# Minibinder variants against a bacterial L,D-TPase catalytic domain-containing protein

The target is a bacterial L,D-TPase catalytic domain-containing protein.

Target sequence: MADRVVVRKSERQLLLMRGDQVLRTFSVALGLSPTGHKRQEGDFRTPEGNYRLSGRNPNSDFFLAIQVDYPRPGDERRASAEGVPPGGLIMIHGQPNRPSRPLEYYQKRDWTNGCIAVSNADMVDIWLMTPDNTPIQILP

Starting binder sequence: MKYTDEEFVKAYKNPKGSKKFLSKFAKKDKEDMEITLEYLFVLKRKLSKEEYDKLFAEFHEIFFNN

Predicted starting complex, target first:
């Protein structure tokens, strides 16, 4: 069982950690604007910072999904100061149940609206190896 | 109740195989889904890649093919 998740956006990696040990490393796809912290709804950015895995959906349109608790209070304060909605519903999830593209498309590029996508096989491992409320750190 | 690894292997090796076993859990509630994910997790370590990919495709068809 992992005790924390680390996402390295620049490397397109998700790591399952226990202490300093890397248990597993997975490839991810990010939002279509993959650089920078998410600032508002609809910006296609994947959040950066420290969050928690907060919910699970076993019947997603994208296979299995685990919620990241974006926005947190700091994200909400920043978005409010800028006069924009912060967005939400940021998930770690699999690939579309009814894909409109070849499988290679979803494996070789960023394609999400800001969520963190993995292969369906990798999503099974992530689901089973992460407790509820596991910390997740999302790095540039 | 959870299954043992040996019970999962036995279910896989049954002549009517994984389709019969997986069909027990087709209502897709969280508990049933977790049993099927554990089945896949255990068998991933015991099967060849080709055998596992076939099993995974069958699972996806049963649970996610609408």
């Amino acid at each position: 069982m992992a005790d924390r998740v680390v996402v390295r956006k620049s490397e397109r990696q998700l790591l399952l950690m226990r202490g300093d040990q890397v248990l597993r490393t997975f490839s991810v796809a990010l939002g279509l604007s993959p650089t920078g912290h998410k600032r508002q709804e609809g910006d296609f950015r994947t959040p950066e910072g420290n969050y928690r895995l907060s919910g699970r959906n076993p019947n997603s349109d994208f296979f299995l999904a685990i919620q990241v608790d974006y926005p947190r209070p700091g994200d909400e304060r920043r978005a409010s100061a800028e006069g924009v909605p912060p967005g939400g519903l940021i998930m770690i999830h699999g690939q579309p149940n009814r894909p409109s593209r070849p499988l290679e498309y979803y494996q070789k590029r960023d394609w999400t609206n800001g969520c963190i996508a993995v292969s369906n096989a990798d999503m099974v491992d992530i689901w089973l190896m992460t407790p509820d409320n596991t910390p997740i750190q999302i790095l540039p | 109740m959870k299954y043992t690894d040996e019970e999962f292997v036995k279910a896989y090796k049954n002549p009517k195989g994984s389709k019969k076993f997986l069909s027990k859990f087709a209502k897709k509630d969280k508990e049933d889904m977790e049993i099927t994910l554990e089945y896949l997790f255990v068998l991933k370590r015991k099967l060849s890649k080709e055998e596992y990919d076939k099993l995974f495709a069958e699972f996806h068809e049963i649970f996610f093919n609408n």

The structures and binding effects described here may be plausible, but all are computed and none is measured.

Variant 1. Replacing Lys30 with Tyr in helix 3 of the binder is predicted to be harmless, with no clear gain. Lys30 only grazes target Pro58, whereas the tyrosine lies against target Arg56, Pro58 and Trp127. The added contact brings no evident benefit, and the starting sequence remains the best design so far.

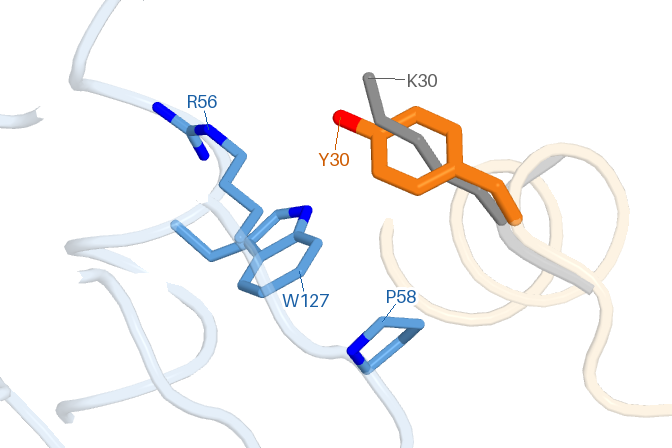
Binder Lys30 to Tyr beside target Arg56, Pro58 and Trp127, with the old side chain in gray, the new one in orange and target residues in blue. Here and below, any dashes link polar atoms that lie close in one sampled model; only those that persist from model to model count as bonds in the text.

Variant 2. With Glu34 to Asn in helix 3 and Phe59 to Asn in helix 4, predicted affinity decreases. Beforehand, binder Glu34 just reaches target Trp127 and binder Phe59 rests on target Phe63, but the variant cannot be placed reliably on the target. Losing the contact between aromatic rings is a likely cause, although neither replacement is tested alone. Both are dropped.

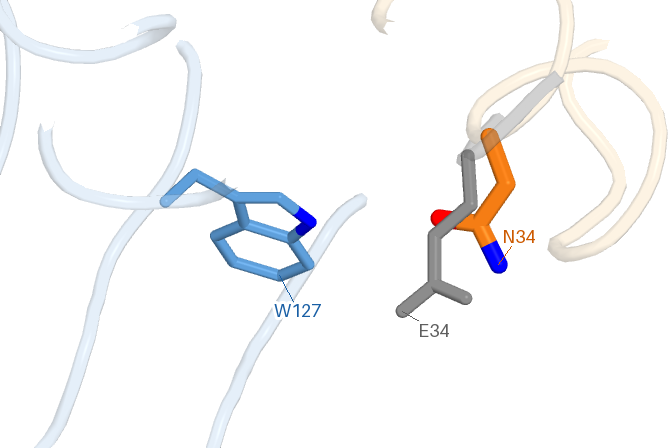
Binder Glu34 to Asn, shown with target Trp127.

Variant 3. Leu37 to Gln, in helix 3, is predicted to be very harmful. The leucine sits in a hydrophobic patch formed by target Leu64, Val124, Trp127 and Leu128, and with glutamine no dependable binding mode emerges. The two side chains are similar in size, so the probable cost is burying a polar amide among nonpolar groups. Leu37 stays.

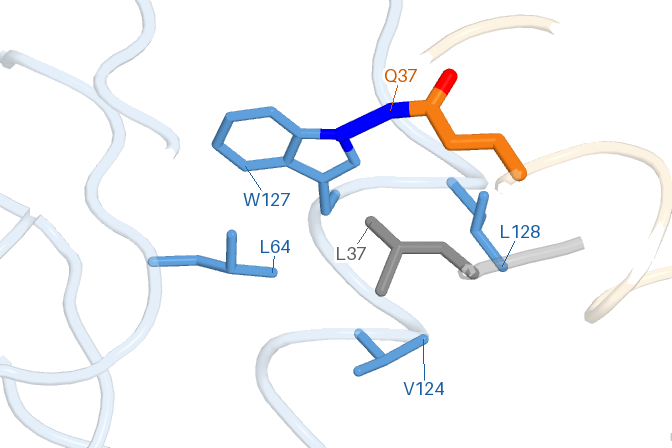
Binder Leu37 to Gln among target Leu64, Val124, Trp127 and Leu128.

Variant 4. Glu38 to Tyr in helix 3 is combined with His60 to Tyr and Phe64 to Trp in helix 4, and the result underperforms the best design so far in silico. Originally, Glu38 brushes target Leu128, His60 touches target Phe63, and Phe64 meets target Phe63 and Asn97. The larger rings may crowd this area, but the variant's placement is too uncertain to tell. None is kept.

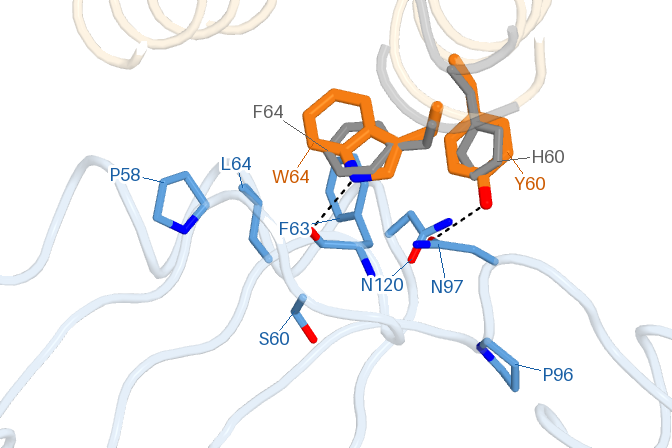
Binder Phe64 to Trp and His60 to Tyr, with nearby target residues including Phe63, Asn97 and Asn120.

Variant 5. Phe64 to Asn, in helix 4, increases predicted affinity. The ring's contacts with target Phe63 and Asn97 give way to a hydrogen bond with the Asn97 backbone, and the binder shifts position. Binder Phe25 now meets target Phe63 and Leu64, and binder Phe41 reaches target Asp125. Meanwhile Lys28 loses its hydrogen bond to target Asn59, Met33 leaves target Leu64, and His60 leaves target Phe63. The gain could come from the new bond, the new seating or both. This becomes the best design so far.

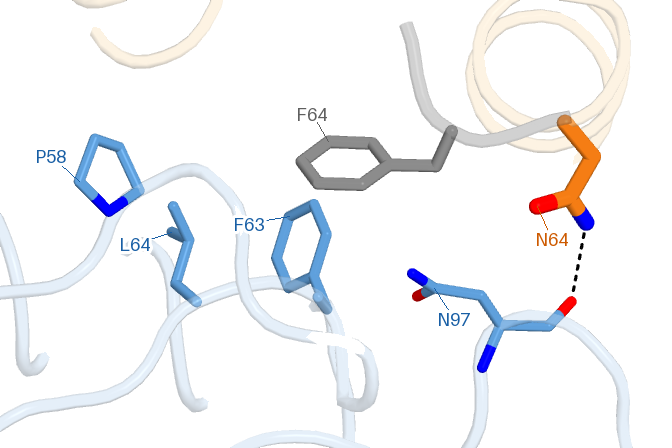
Binder Phe64 to Asn, shown with target Pro58, Phe63, Leu64 and Asn97.

Variant 6. Phe25 to Val in helix 2, together with Glu34 to Tyr and Leu37 to Val in helix 3, sharply decreases predicted affinity. No convincing complex is obtained. Valine is probably too short to stand in for Phe25 against target Phe63 and Leu64, or for Leu37 in the hydrophobic patch. The effect at position 34, previously in slight contact with target Trp127, cannot be separated out. All three replacements are discarded.

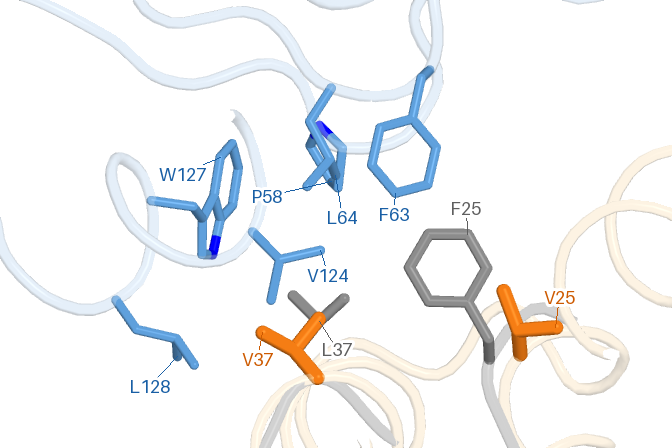
Binder Leu37 to Val and Phe25 to Val, overlaid on the earlier design's pose, with target Pro58, Phe63, Leu64, Val124, Trp127 and Leu128.

Variant 7. The pairing of Phe25 to Arg with Phe56 to Asp, in helices 2 and 4, underperforms by a wide margin in silico. In the best design so far, Phe25 covers target Phe63 and Leu64, while Phe56 lies along target Asn120, Ala121 and Val124. The variant has no reliable placement, plausibly because charged groups are costly to strip of water against these largely nonpolar surfaces. Both phenylalanines stay.

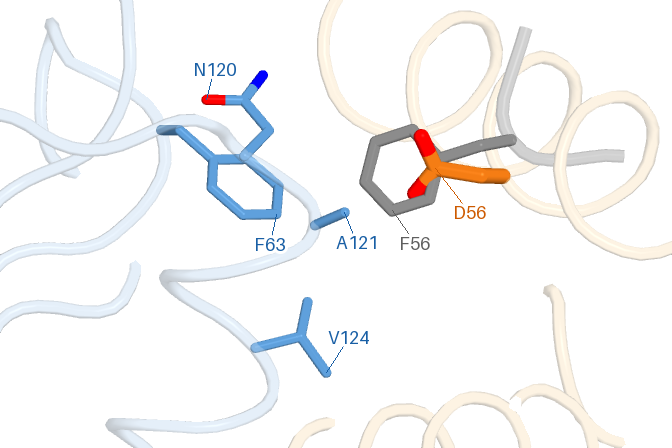
Binder Phe56 to Asp beside target Phe63, Asn120, Ala121 and Val124.

Variant 8. Met33 to Tyr and Leu37 to Phe, both in helix 3, are together predicted to be harmful. Tyr33 keeps the methionine's contact with target Pro58. Phe37 still meets target Leu64, Val124 and Leu128 but trades Trp127 for Phe63. Elsewhere, binder Glu38 comes away from target Leu128, and binder Lys44 loses a salt bridge to target Asp122. The bulkier rings may disturb how the helix sits, and neither is carried forward.

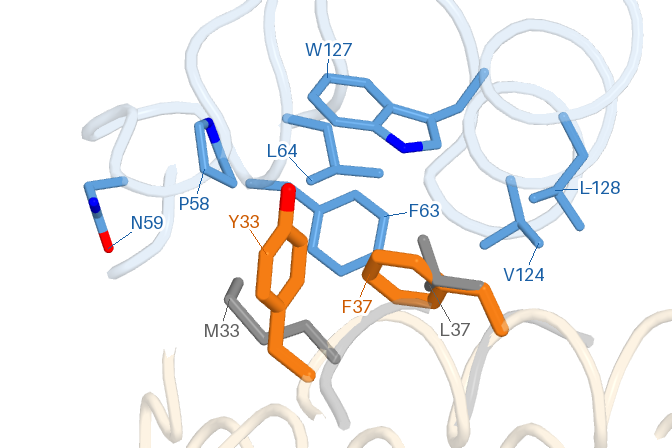
Binder Leu37 to Phe and Met33 to Tyr, with target residues including Pro58, Phe63, Leu64, Val124, Trp127 and Leu128.

Variant 9. After Phe41 to Trp in helix 3 and Phe56 to Trp in helix 4, predicted affinity decreases. Phe41 spans target Asp125, Leu128 and Met129, of which Trp41 retains only Leu128, while Trp56 keeps the same neighbors as Phe56. The salt bridge from binder Lys44 to target Asp122 disappears, and binder His60 touches target Asn120 without its former hydrogen bond. Tryptophan may be too large at one or both sites, and the pair is dropped.

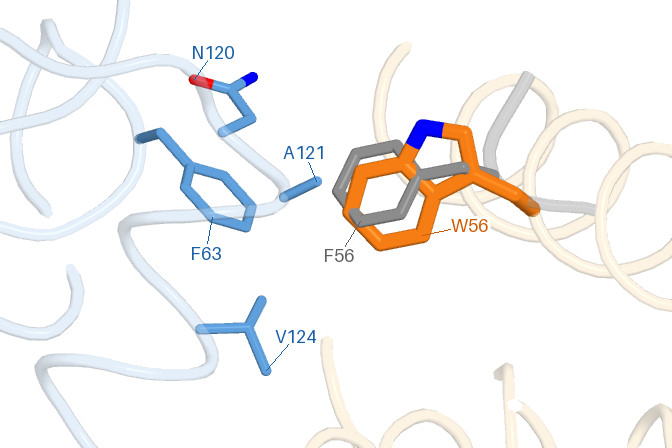
Binder Phe56 to Trp beside target Phe63, Asn120, Ala121 and Val124.

Variant 10. Phe25 to Arg, this time with Phe56 to Met, is predicted to be very harmful. The contacts of Phe25 with target Phe63 and Leu64, and of Phe56 around target Ala121, can no longer be traced because the complex is poorly defined. Keeping position 56 nonpolar does not avoid the outcome of variant 7, which casts suspicion on the shared Arg25, though losing the Phe56 ring could also matter. Neither replacement is kept.

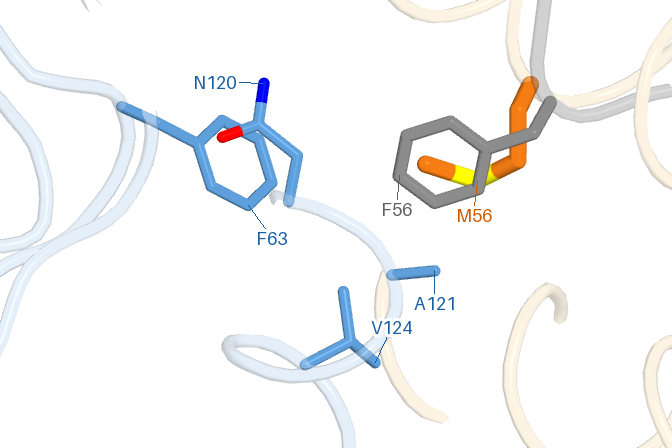
Binder Phe56 to Met beside target Phe63, Asn120, Ala121 and Val124.

Variant 11. Asn64 to Lys, near the end of helix 4, leaves predicted affinity essentially unchanged. The hydrogen bond to the backbone of target Asn97 goes, the lysine finds no lasting partner, and binder Phe56 slips off target Val124. This suggests that the hydrogen bond is not the main source of the gain in variant 5. The best design so far retains Asn64.

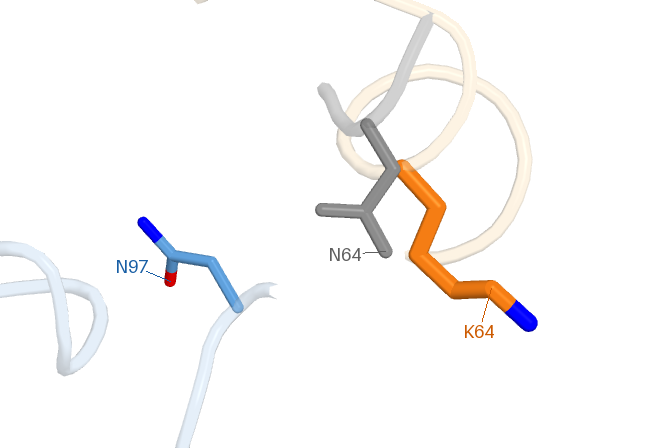
Binder Asn64 to Lys, shown with target Asn97.

Variant 12. With Glu38 to Trp in helix 3 and His60 to Met in helix 4, the binder outperforms the best design so far in silico. Trp38 rests on target Leu128 as the glutamate does, but offers a broad nonpolar face. Met60 gives up the histidine's hydrogen bond to target Asn120 and fits against both that residue and target Phe63. Better hydrophobic packing seems to outweigh the losses, which include binder Phe25 leaving target Phe63 and the binder's own Phe63 leaving target Asn97. Both replacements are carried forward.

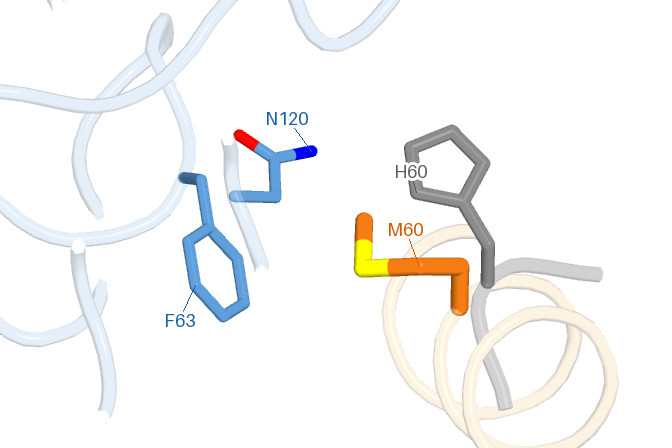
Binder His60 to Met beside target Phe63 and Asn120.

Variant 13. Trp38 to Gln decreases predicted affinity. Glutamine still touches target Leu128, binder Glu34 gains a hydrogen bond to target Trp127, and binder Phe63 returns to target Asn97. These additions apparently do not compensate for removing the large indole ring from the leucine, so the tryptophan seems to contribute in its own right. Trp38 stays.

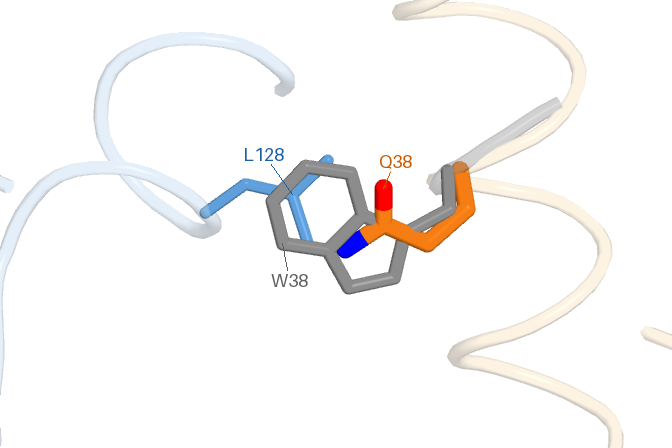
Binder Trp38 to Gln, shown with target Leu128.

Variant 14. Gly17 to Ser, in helix 2, is predicted to be harmless but no help. Neither residue makes persistent contact with the target. A salt bridge appears elsewhere, between binder Arg45 and target Asp125, without evident benefit. The serine is not adopted.

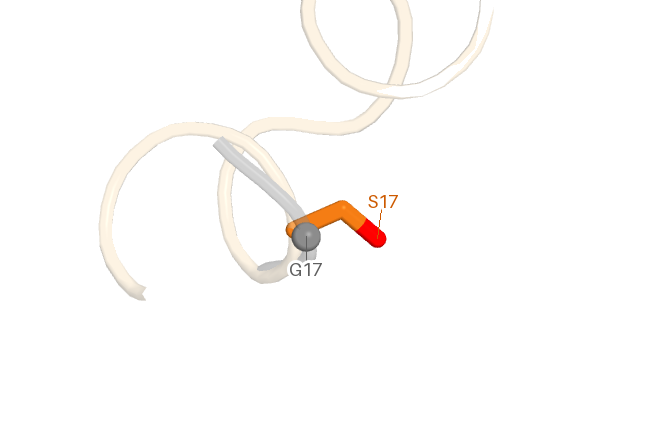
Binder Gly17 to Ser, with no target residue near enough to be drawn.

Variant 15. Tyr52 to Phe, Phe63 to Tyr and Asn64 to Lys, all in binder helix 4, are jointly predicted to be helpful. Position 52 only skims target Ala121 with either ring. Tyr63 preserves the contact with target Phe63 and adds hydrogen bonds to the backbone of target Pro58 and Phe63. Lys64 lies against target Asn97, which Asn64 by now hardly reaches. The new hydroxyl is a plausible explanation, since Lys64 is neutral in variant 11, but its effect is not isolated. All three enter the best design so far.

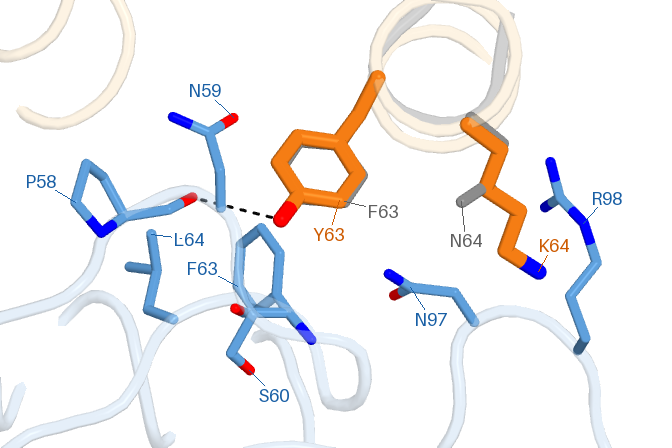
Binder Phe63 to Tyr and Asn64 to Lys, with target residues including Pro58, Phe63 and Asn97.

Variant 16. Leu37 to Phe in helix 3, plus Tyr63 to Asn and Lys64 to His in helix 4, causes a large decrease in predicted affinity. The variant finds no trustworthy position on the target. It alters the leucine's fit in the hydrophobic patch, removes the tyrosine that bonds to the target backbone and changes the residue facing target Asn97, and any of these could contribute. The set is discarded.

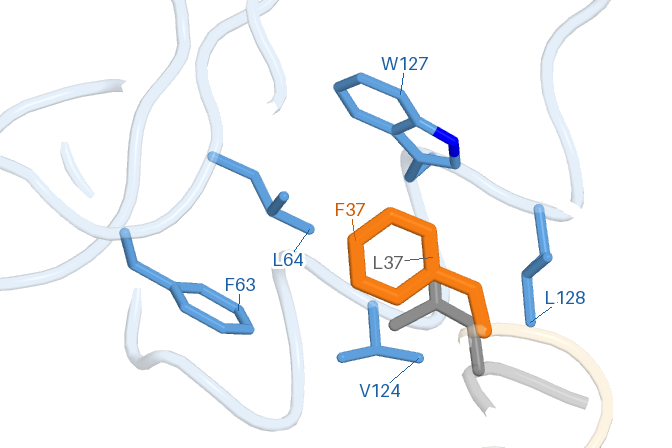
Binder Leu37 to Phe among target Phe63, Leu64, Val124, Trp127 and Leu128.

Variant 17. The single replacement Met60 to Val, in helix 4, underperforms heavily in silico. Methionine reaches target Phe63 and Asn120, whereas valine holds no consistent contact. Binder Phe56 also loses target Phe63, and binder Tyr63 exchanges its hydrogen bond to the target Pro58 backbone for contact and a hydrogen bond with target Asn97. A short, branched side chain probably leaves a gap that unsettles its neighbors. Met60 stays.

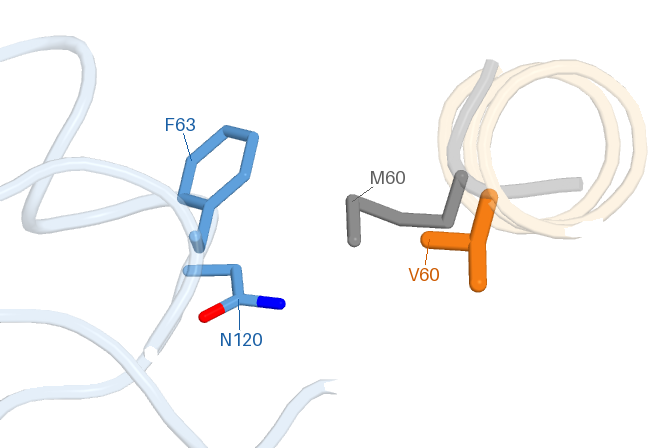
Binder Met60 to Val beside target Phe63 and Asn120.

Variant 18. Met33 to Ala and Leu37 to Tyr in helix 3, with Phe59 to Ile in helix 4, are predicted to be very harmful. No well-defined complex results, so the causes can only be inferred. Alanine may fall short of target Pro58, tyrosine brings bulk and a hydroxyl to the leucine's hydrophobic patch, and isoleucine offers no ring to target Phe63. None is kept.

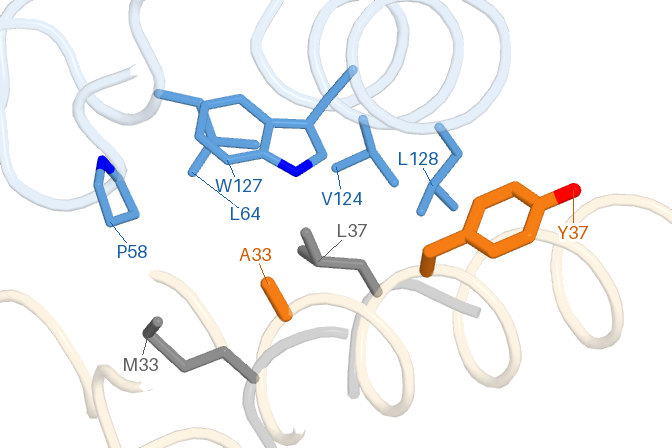
Binder Leu37 to Tyr and Met33 to Ala, overlaid on the earlier design's pose, with target Pro58, Leu64, Val124, Trp127 and Leu128.

The best design overall is variant 15, which far outperforms the start in silico and has a confidently predicted interface. It differs from the start by Glu38 to Trp, Tyr52 to Phe, His60 to Met, Phe63 to Tyr and Phe64 to Lys.

Final binder sequence: MKYTDEEFVKAYKNPKGSKKFLSKFAKKDKEDMEITLWYLFVLKRKLSKEEFDKLFAEFMEIYKNN

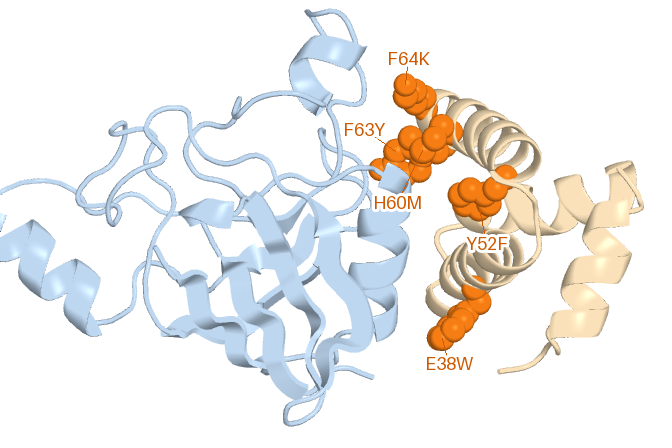
The whole final complex, with the target in pale blue, the binder in pale orange and side chains that differ from the start as orange spheres.

The predictions favor a binder that covers two neighboring hydrophobic areas of the target. At target Leu64, Val124, Trp127 and Leu128, they prefer leucine at binder position 37, with Trp38 and Phe41 over Leu128 and Phe25 on Leu64. Around target Phe63 and Asn120, they prefer phenylalanines at binder positions 56 and 59 and the long, flexible methionine at 60. The favored design also has Tyr63 bonding to the target backbone, Met33 against target Pro58, and the positive Lys44 and Arg45 at the acidic edge formed by target Asp122 and Asp125. At binder position 64, asparagine is preferred to phenylalanine, and lysine does about as well as asparagine.

The clearest things to avoid, by these predictions, are polar glutamine at binder position 37 and short valine at 60, followed by glutamine at 38. Combined replacements also argue, less specifically, against charges at 25 and 56, smaller or aromatic residues at 37, tryptophan at 41 and 56, and loss of the ring at 59. Additional contact alone, as with Tyr30, need not increase predicted affinity.